Mutations in a nanobody designed against a reverse transcriptase zinc-binding domain-containing protein

The starting design is a 113-residue nanobody that sits against a largely helical surface of a reverse transcriptase zinc-binding domain-containing protein from Paniceae, using all three CDR loops and part of its framework. All structures here are predicted, and each outcome comes from comparing computed interface scores, not from measurement.

Target sequence: MSRQWPCNPVCSLCNQEQETAAHLVLHCSFARQVWERMEEWTQQLVRLPENGIEIVDWWQKELVQLPKKTRKLKAAMMMYCAWNLLKERNRRVFEQKIKNPAEVMQEIKLEVDTRKLACGGPEFS

Starting design: DVQLQASGGGSVQAGGSLRLSCVASQNISSFFSLGWYRQVPGSQRERVALIISGETLYAGSVEGRFTISRDNAKNSIYLQMNNLKPEDSAVYYCRAYETGSYWGQGTQVTVSS

In silico complex, binder last:
Amino acid sequence: MSRQWPCNPVCSLCNQEQETAAHLVLHCSFARQVWERMEEWTQQLVRLPENGIEIVDWWQKELVQLPKKTRKLKAAMMMYCAWNLLKERNRRVFEQKIKNPAEVMQEIKLEVDTRKLACGGPEFS
Amino acid sequence: DVQLQASGGGSVQAGGSLRLSCVASQNISSFFSLGWYRQVPGSQRERVALIISGETLYAGSVEGRFTISRDNAKNSIYLQMNNLKPEDSAVYYCRAYETGSYWGQGTQVTVSS
Repeated sequence: MSRQWPCNPVCSLCNQEQETAAHLVLHCSFARQVWERMEEWTQQLVRLPENGIEIVDWWQKELVQLPKKTRKLKAAMMMYCAWNLLKERNRRVFEQKIKNPAEVMQEIKLEVDTRKLACGGPEFS
Repeated sequence: DVQLQASGGGSVQAGGSLRLSCVASQNISSFFSLGWYRQVPGSQRERVALIISGETLYAGSVEGRFTISRDNAKNSIYLQMNNLKPEDSAVYYCRAYETGSYWGQGTQVTVSS
């Protein structure tokens, strides 16, 4: 069975709305469950995205006027969360495998925690 | 179920110091994040300090005066509060997150002029 590029694909994460970049990353009901877990884990450093906000506006709004260390960590968390939503979408579409929001969250945490070690992050003592 | 017991609050004059403690009923090394919040009656809880992914982060109003730390051997989280101001008066709550949030019962800090 050949893979065809769908003209109006339904989002594979929620199965309810058309897939757009903003929907997939920010507004999908599945994505929002992951962002809620990010909000809890980070104690509201990372916040659930506002309904309807565009990706560029969201990125800029969340990262303005922050101390450098806070901005760097927050940006990494936002990026890893978005990245893992894309990976989960691709897993469902191309590999027919599924993770739930809690499993996606655990993968995000692992990637955030290990990025510092791989990049020569700060020593803990 | 994780239980958190907060202590160390009290009354102090402005410029003074207090050290808050929070003891967990199980090993804290497995938690994803640890923090302290505070709440003044009629307001929402605000995050004061956070340990997450090897970083310590602080609210701007307390940066340089407060220090969060942990002692895994004692299953304890601490908040050292120096140069206290009347606006720091609040109930302070510790929080731990793993698969859900766990909150301490709170400890009152009162700073008089």

Numbering runs sequentially along each chain and follows no antibody scheme. Binder Phe32 and Ser33 in CDR1 and Tyr97 in CDR3 gather around target Trp41, while binder Tyr37, Arg47, Leu50 and Arg95 meet target Gln43. In CDR2, Ile52 lies against target Trp41, Thr42 and Met77, and the residues after it reach target Lys69, Leu73, Asp113 and Lys116. Each variant is made from the template, meaning the best design so far.

Variant 1 carries S53A and E55I in CDR2, where Ser53 hydrogen-bonds to target Asp113, and Glu55 rests on target Leu73 and forms a salt bridge with Lys116. It scores level with the starting design, which remains the template. Ala53 only grazes the target, while Ile55 lies against target Lys69, Leu73 and Phe124. The added nonpolar contact may offset the lost polar bonds.

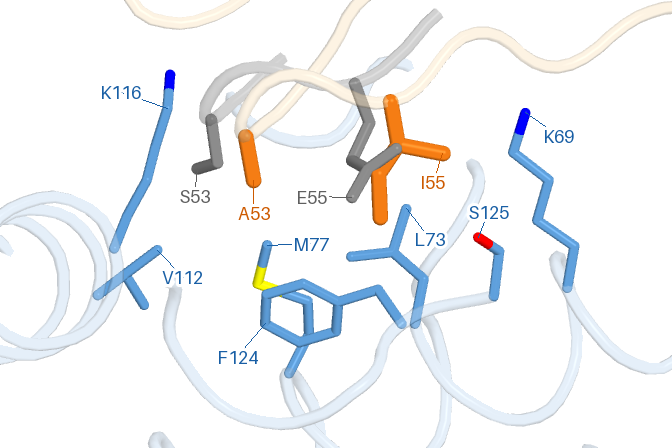
S53A and E55I near target Lys69, Leu73, Lys116 and Phe124, with old side chains gray, new ones orange and target residues blue. Only one of the repeated predictions is pictured each time, with dashes for its possible hydrogen bonds; the description keeps to bonds found in a majority of the models.

Variant 2 pairs E55I with I52L, changing both the salt-bridging glutamate and the isoleucine that touches target Trp41, Thr42 and Met77. It scores above the starting design and becomes the template. Leu52 keeps those partners and adds target Leu73, which binder Ile55 and Leu57 also touch. A more continuous hydrophobic patch around Leu73 is a plausible cause, although neither mutation is tested alone.

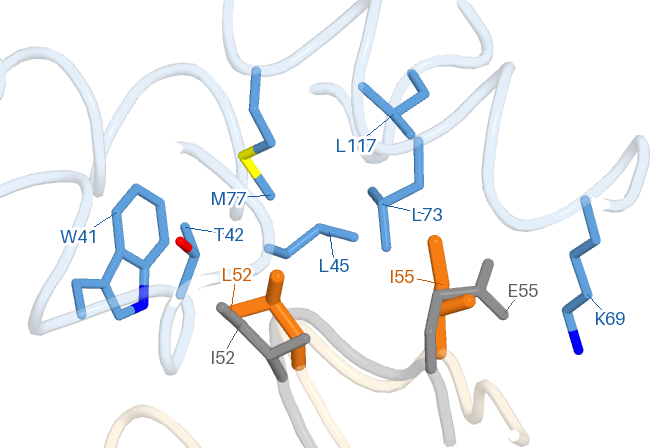
I52L and E55I beside target Trp41, Thr42, Leu73 and Met77.

Variant 3 introduces L57F and Y97P. Binder Leu57 contacts target Leu45, Lys69, Thr70 and Leu73, and Tyr97 lies on target Glu40 and Trp41. The pair scores below the template and is dropped. The nanobody shifts: Phe57 retains only Leu45 and Thr70, and although Pro97 touches target Glu40, Trp41 and Gln43, binder Ser33 and Leu52 no longer pack against Trp41. Either the bulkier ring or proline's constrained backbone could cause the movement.

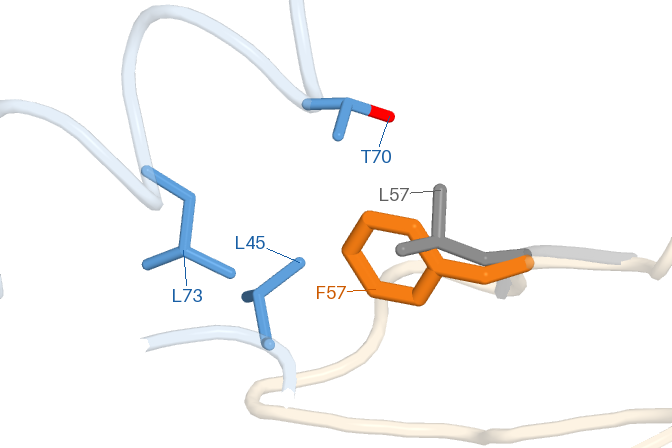
L57F near target Leu45, Thr70 and Leu73, with the old binder laid onto the new pose.

In variant 4, S33Y replaces a serine that hydrogen-bonds to target Gln43 and the backbone of Trp41, and L50S replaces a leucine resting on Gln43. The score falls far below the template's, and no reliable placement is predicted. Tyrosine may be too large for the serine's close-fitting site, and serine at position 50 offers little nonpolar surface.

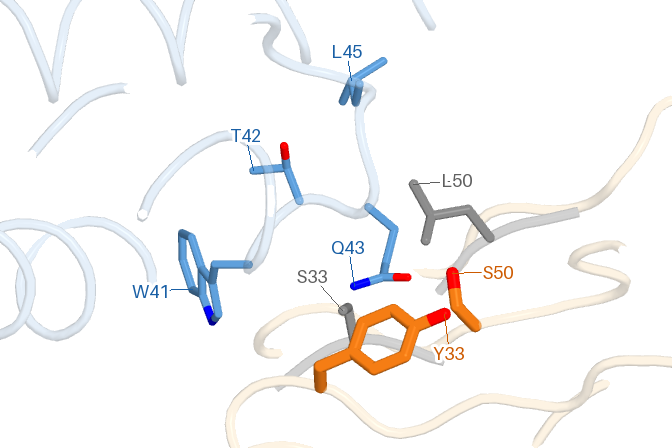
S33Y and L50S beside target Trp41, Thr42, Gln43 and Leu45.

Variant 5 combines S53L, I55T and S101F. In the template, Ser53 only brushes the target around Val112 and Asp113, Ile55 contacts target Leu73, and Ser101 in CDR3 scarcely reaches target Glu40. This variant scores far below the template, with an uncertain position on the target. Crowding at position 53 or reduced hydrophobicity at 55 might contribute, but there are no dependable contacts to judge by.

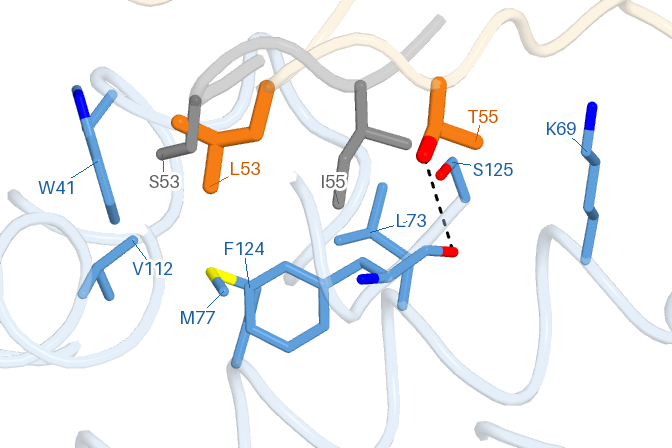
S53L and I55T among target Trp41, Leu73, Met77 and Val112.

Variant 6 makes L52Q and S101R, altering the leucine that lies among target Trp41, Thr42, Leu73 and Met77 and the serine near target Glu40. It lands far below the template, and the prediction cannot settle where it sits. Burying a polar amide in that mostly hydrophobic patch is probably costly, though the arginine may share responsibility.

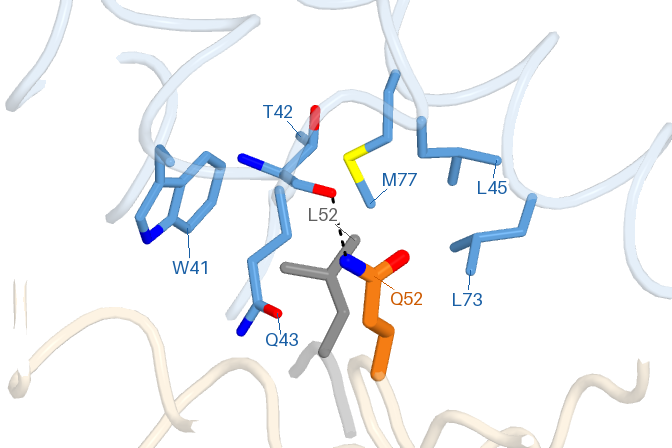
L52Q among target Trp41, Thr42, Leu73 and Met77.

Variant 7 shortens neighboring CDR2 side chains with T56S and L57V. Thr56 bonds through its backbone to target Lys69, and Leu57 touches target Leu45, Lys69, Thr70 and Leu73. The result scores above the template, so both mutations are carried forward. Ser56 preserves the backbone hydrogen bond, and Val57 keeps every partner except Leu45, which binder Leu50 now contacts. The smaller residues may let the loop settle more comfortably.

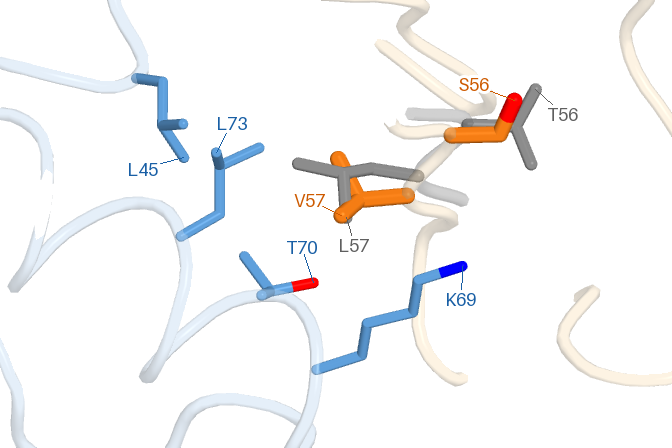
T56S and L57V beside target Leu45, Lys69, Thr70 and Leu73.

Variant 8 carries F32I and I55K. Binder Phe32 lies against target Trp41 and Lys109, with its backbone hydrogen-bonded to Trp41, and Ile55 rests on target Leu73. The variant scores far below the template and has no trustworthy docked arrangement. Losing the aromatic ring may disturb CDR1, and the new lysine would bring positive charge near target Lys69 and Lys116.

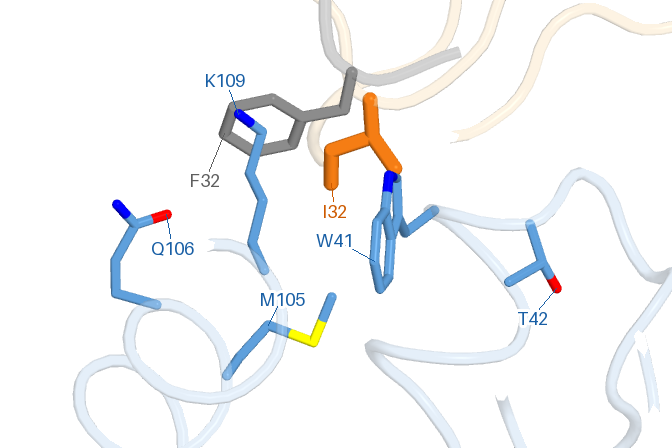
F32I near target Trp41, Met105 and Lys109, with the variant laid onto the earlier design's pose.

Variant 9 joins the reversion L52I to R95S. Leu52 touches target Trp41, Thr42, Leu73 and Met77, while Arg95 in CDR3 lies along target Gln43 and hydrogen-bonds to Gln44. Its score is below that of the template, which is retained. Ile52 loses Trp41, and Ser95 bonds to Gln43 but gives up the arginine's packing and its link to Gln44. Either loss could account for the decline.

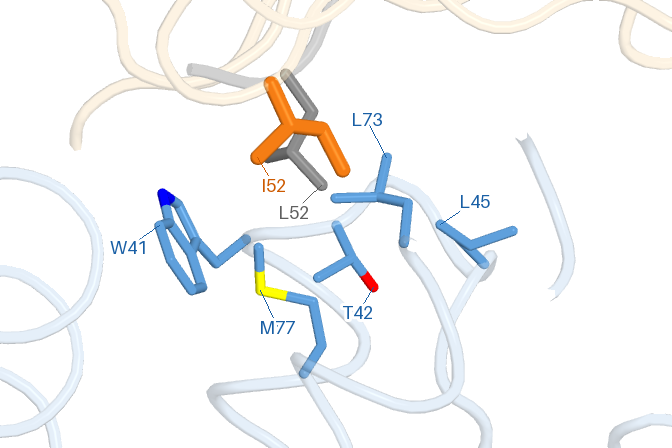
L52I among target Trp41, Thr42, Leu73 and Met77.

Variant 10 makes F32I and I55R, again replacing the ring beside target Trp41 and Lys109 and the isoleucine on target Leu73. It too scores far below the template, without a dependable placement. Because variants 8 and 10 both combine Ile32 with a positive charge at position 55, they cannot show which change is harmful.

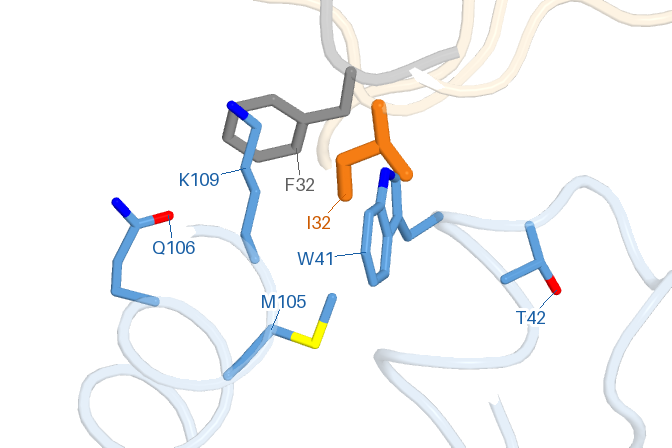
F32I beside target Trp41, Gln106 and Lys109, with the variant superposed on the earlier design's pose.

Variant 11 changes CDR3 through R95L and Y97D, at residues that contact target Gln43 and Gln44, and Glu40 and Trp41, respectively. The score drops far below the template's, and the binding geometry is unresolved. Leucine cannot reproduce the arginine's hydrogen bond, and aspartate would replace an aromatic surface with a negative charge near Glu40, so both are plausible liabilities.

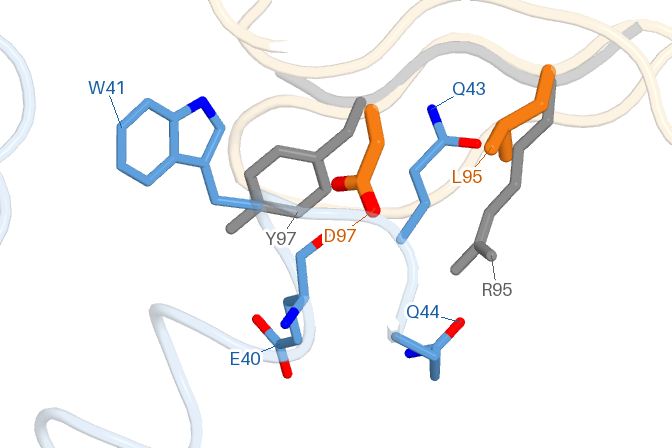
R95L and Y97D near target Glu40, Trp41, Gln43 and Gln44, with the variant laid onto the earlier design's pose.

Variant 12 brings together L34N, G35I and R95T. Binder Leu34 and Gly35 make only glancing contact with target Gln43, whereas Arg95 engages both Gln43 and Gln44. This combination scores far below the template and cannot be placed with confidence. Positions 34 and 35 adjoin the nanobody's core, so a disturbed fold may compound the loss of the arginine.

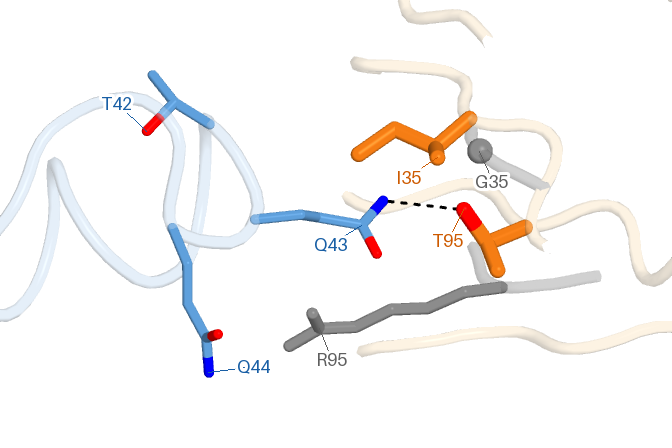
G35I and R95T beside target Thr42, Gln43 and Gln44.

In variant 13, S53T replaces the serine that hydrogen-bonds to target Asp113 in this template, and R95N replaces the arginine spanning target Gln43 and Gln44. Together they score far below the template. Thr53 touches target Val112 instead of bonding to Asp113, and Asn95 contacts and bonds to Gln43 but misses Gln44. The lost reach to Gln44 echoes variant 9, although the contacts do not explain why this drop is so large.

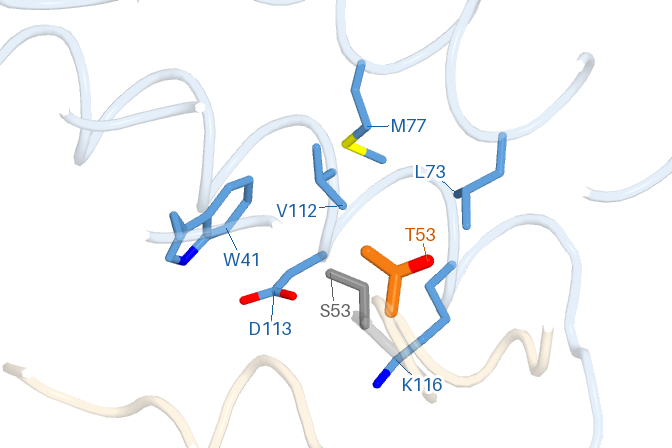
S53T near target Met77, Val112, Asp113 and Lys116.

Variant 14 carries F32W, S53A and Y58V. Binder Phe32 contacts target Trp41 and Lys109, Ser53 bonds to target Asp113, and Tyr58 skims target Pro67 and Thr70. The variant scores above the template and replaces it. Trp32 touches the same partners without the backbone hydrogen bond, while Ala53 and Val58 make only faint contact. The contacts offer no clear reason for the gain, but they suggest that the bond from position 53 to Asp113 is dispensable.

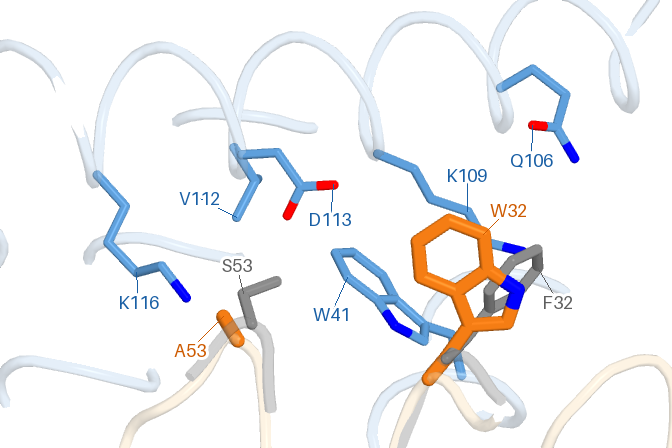
F32W and S53A near target Trp41, Lys109, Val112 and Asp113.

Variant 15 introduces A53Y and I55H, where Ala53 lightly touches target Val112 and Lys116 and Ile55 sits on target Leu73. It scores below the template, and neither mutation is kept. Tyr53 reaches target Trp41, Lys109, Val112 and Asp113 and bonds to the Lys109 backbone, while His55 touches target Leu73 and Leu117. Binder Phe31 gains a backbone bond to Trp41, but Trp32 loses its packing on Trp41 and Lys109, and Ser33 its packing on target Gln43. The tyrosine may win its contacts by displacing CDR1.

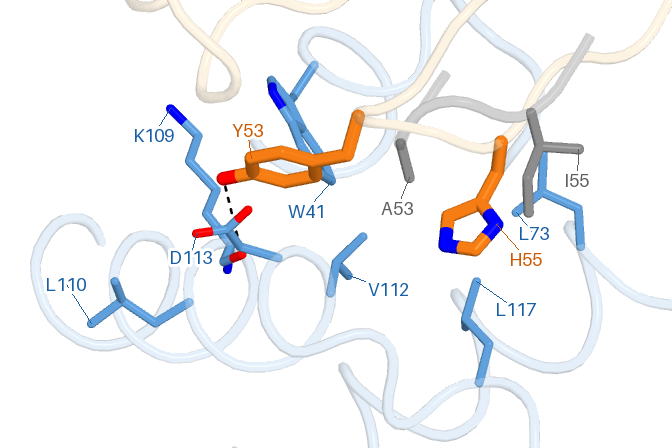
A53Y and I55H among target Trp41, Leu73, Lys109, Asp113 and Leu117.

Variant 16 combines the reversion W32F with I55V. Trp32 lies against target Trp41 and Lys109, and Ile55 against target Leu73. The score rises above the template's, and both mutations are adopted. Val55 touches target Phe124 as well as Leu73. Phe32 has no consistent target contact, but binder Phe31 now meets target Lys109 and Asp113 and bonds through its backbone to Trp41, while binder Arg47 leaves target Leu45. The gain may reflect the valine's fit, the rearranged CDR1, or both.

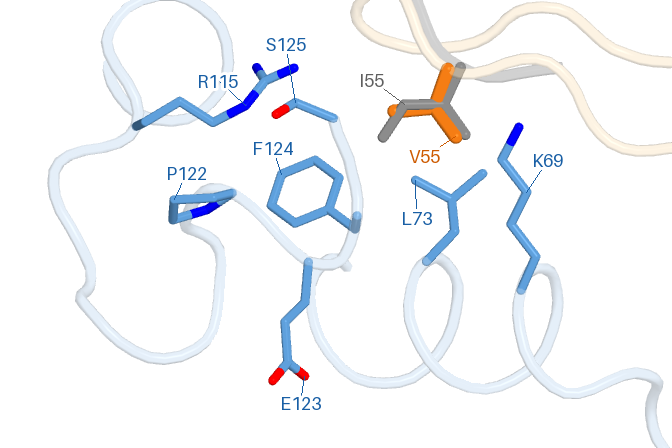
I55V near target Lys69, Leu73, Arg115 and Phe124.

Variant 16 is the best design overall. It scores far above the starting design, its interface is predicted with confidence, and its net mutations are I52L, S53A, E55V, T56S, L57V and Y58V.

Final design: DVQLQASGGGSVQAGGSLRLSCVASQNISSFFSLGWYRQVPGSQRERVALILAGVSVVAGSVEGRFTISRDNAKNSIYLQMNNLKPEDSAVYYCRAYETGSYWGQGTQVTVSS

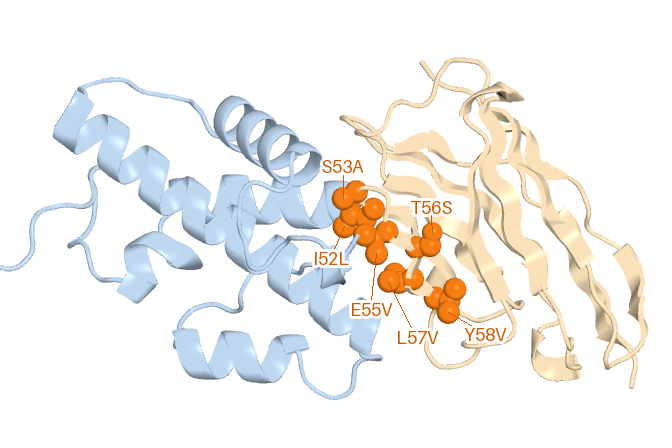
The final complex, with the target pale blue, the binder pale orange and side chains that differ from the start as orange spheres.

Because the mutations were always made in groups, the preferences at single positions are inferences. The predictions favor a compact, nonpolar CDR2 over target Leu73 and Met77: leucine at binder position 52, reaching across to target Trp41, valine or isoleucine at 55, and valine at 57. They favor a small residue at 53, where the final alanine's backbone bonds to target Arg115, and accept serine at 56, whose backbone bonds to target Lys69.

Along target Glu40 to Leu45, the predictions favor keeping the binder's original residues: a small hydrogen-bonding Ser33, with Tyr37 and Leu50, at target Gln43, a long Arg95 reaching target Gln44, and an aromatic Tyr97 on target Glu40 and Trp41. Binder Ser30, Phe31 and Glu98 complete the interface at target Lys109 and Asp113, and every template has an aromatic residue at 32, even when it makes no steady contact. The changes to avoid are those that accompany lower scores, chiefly bulk at 33, 53 or 57, polar residues at 50 or 52, positive charge at 55, and replacement of Arg95 or Tyr97.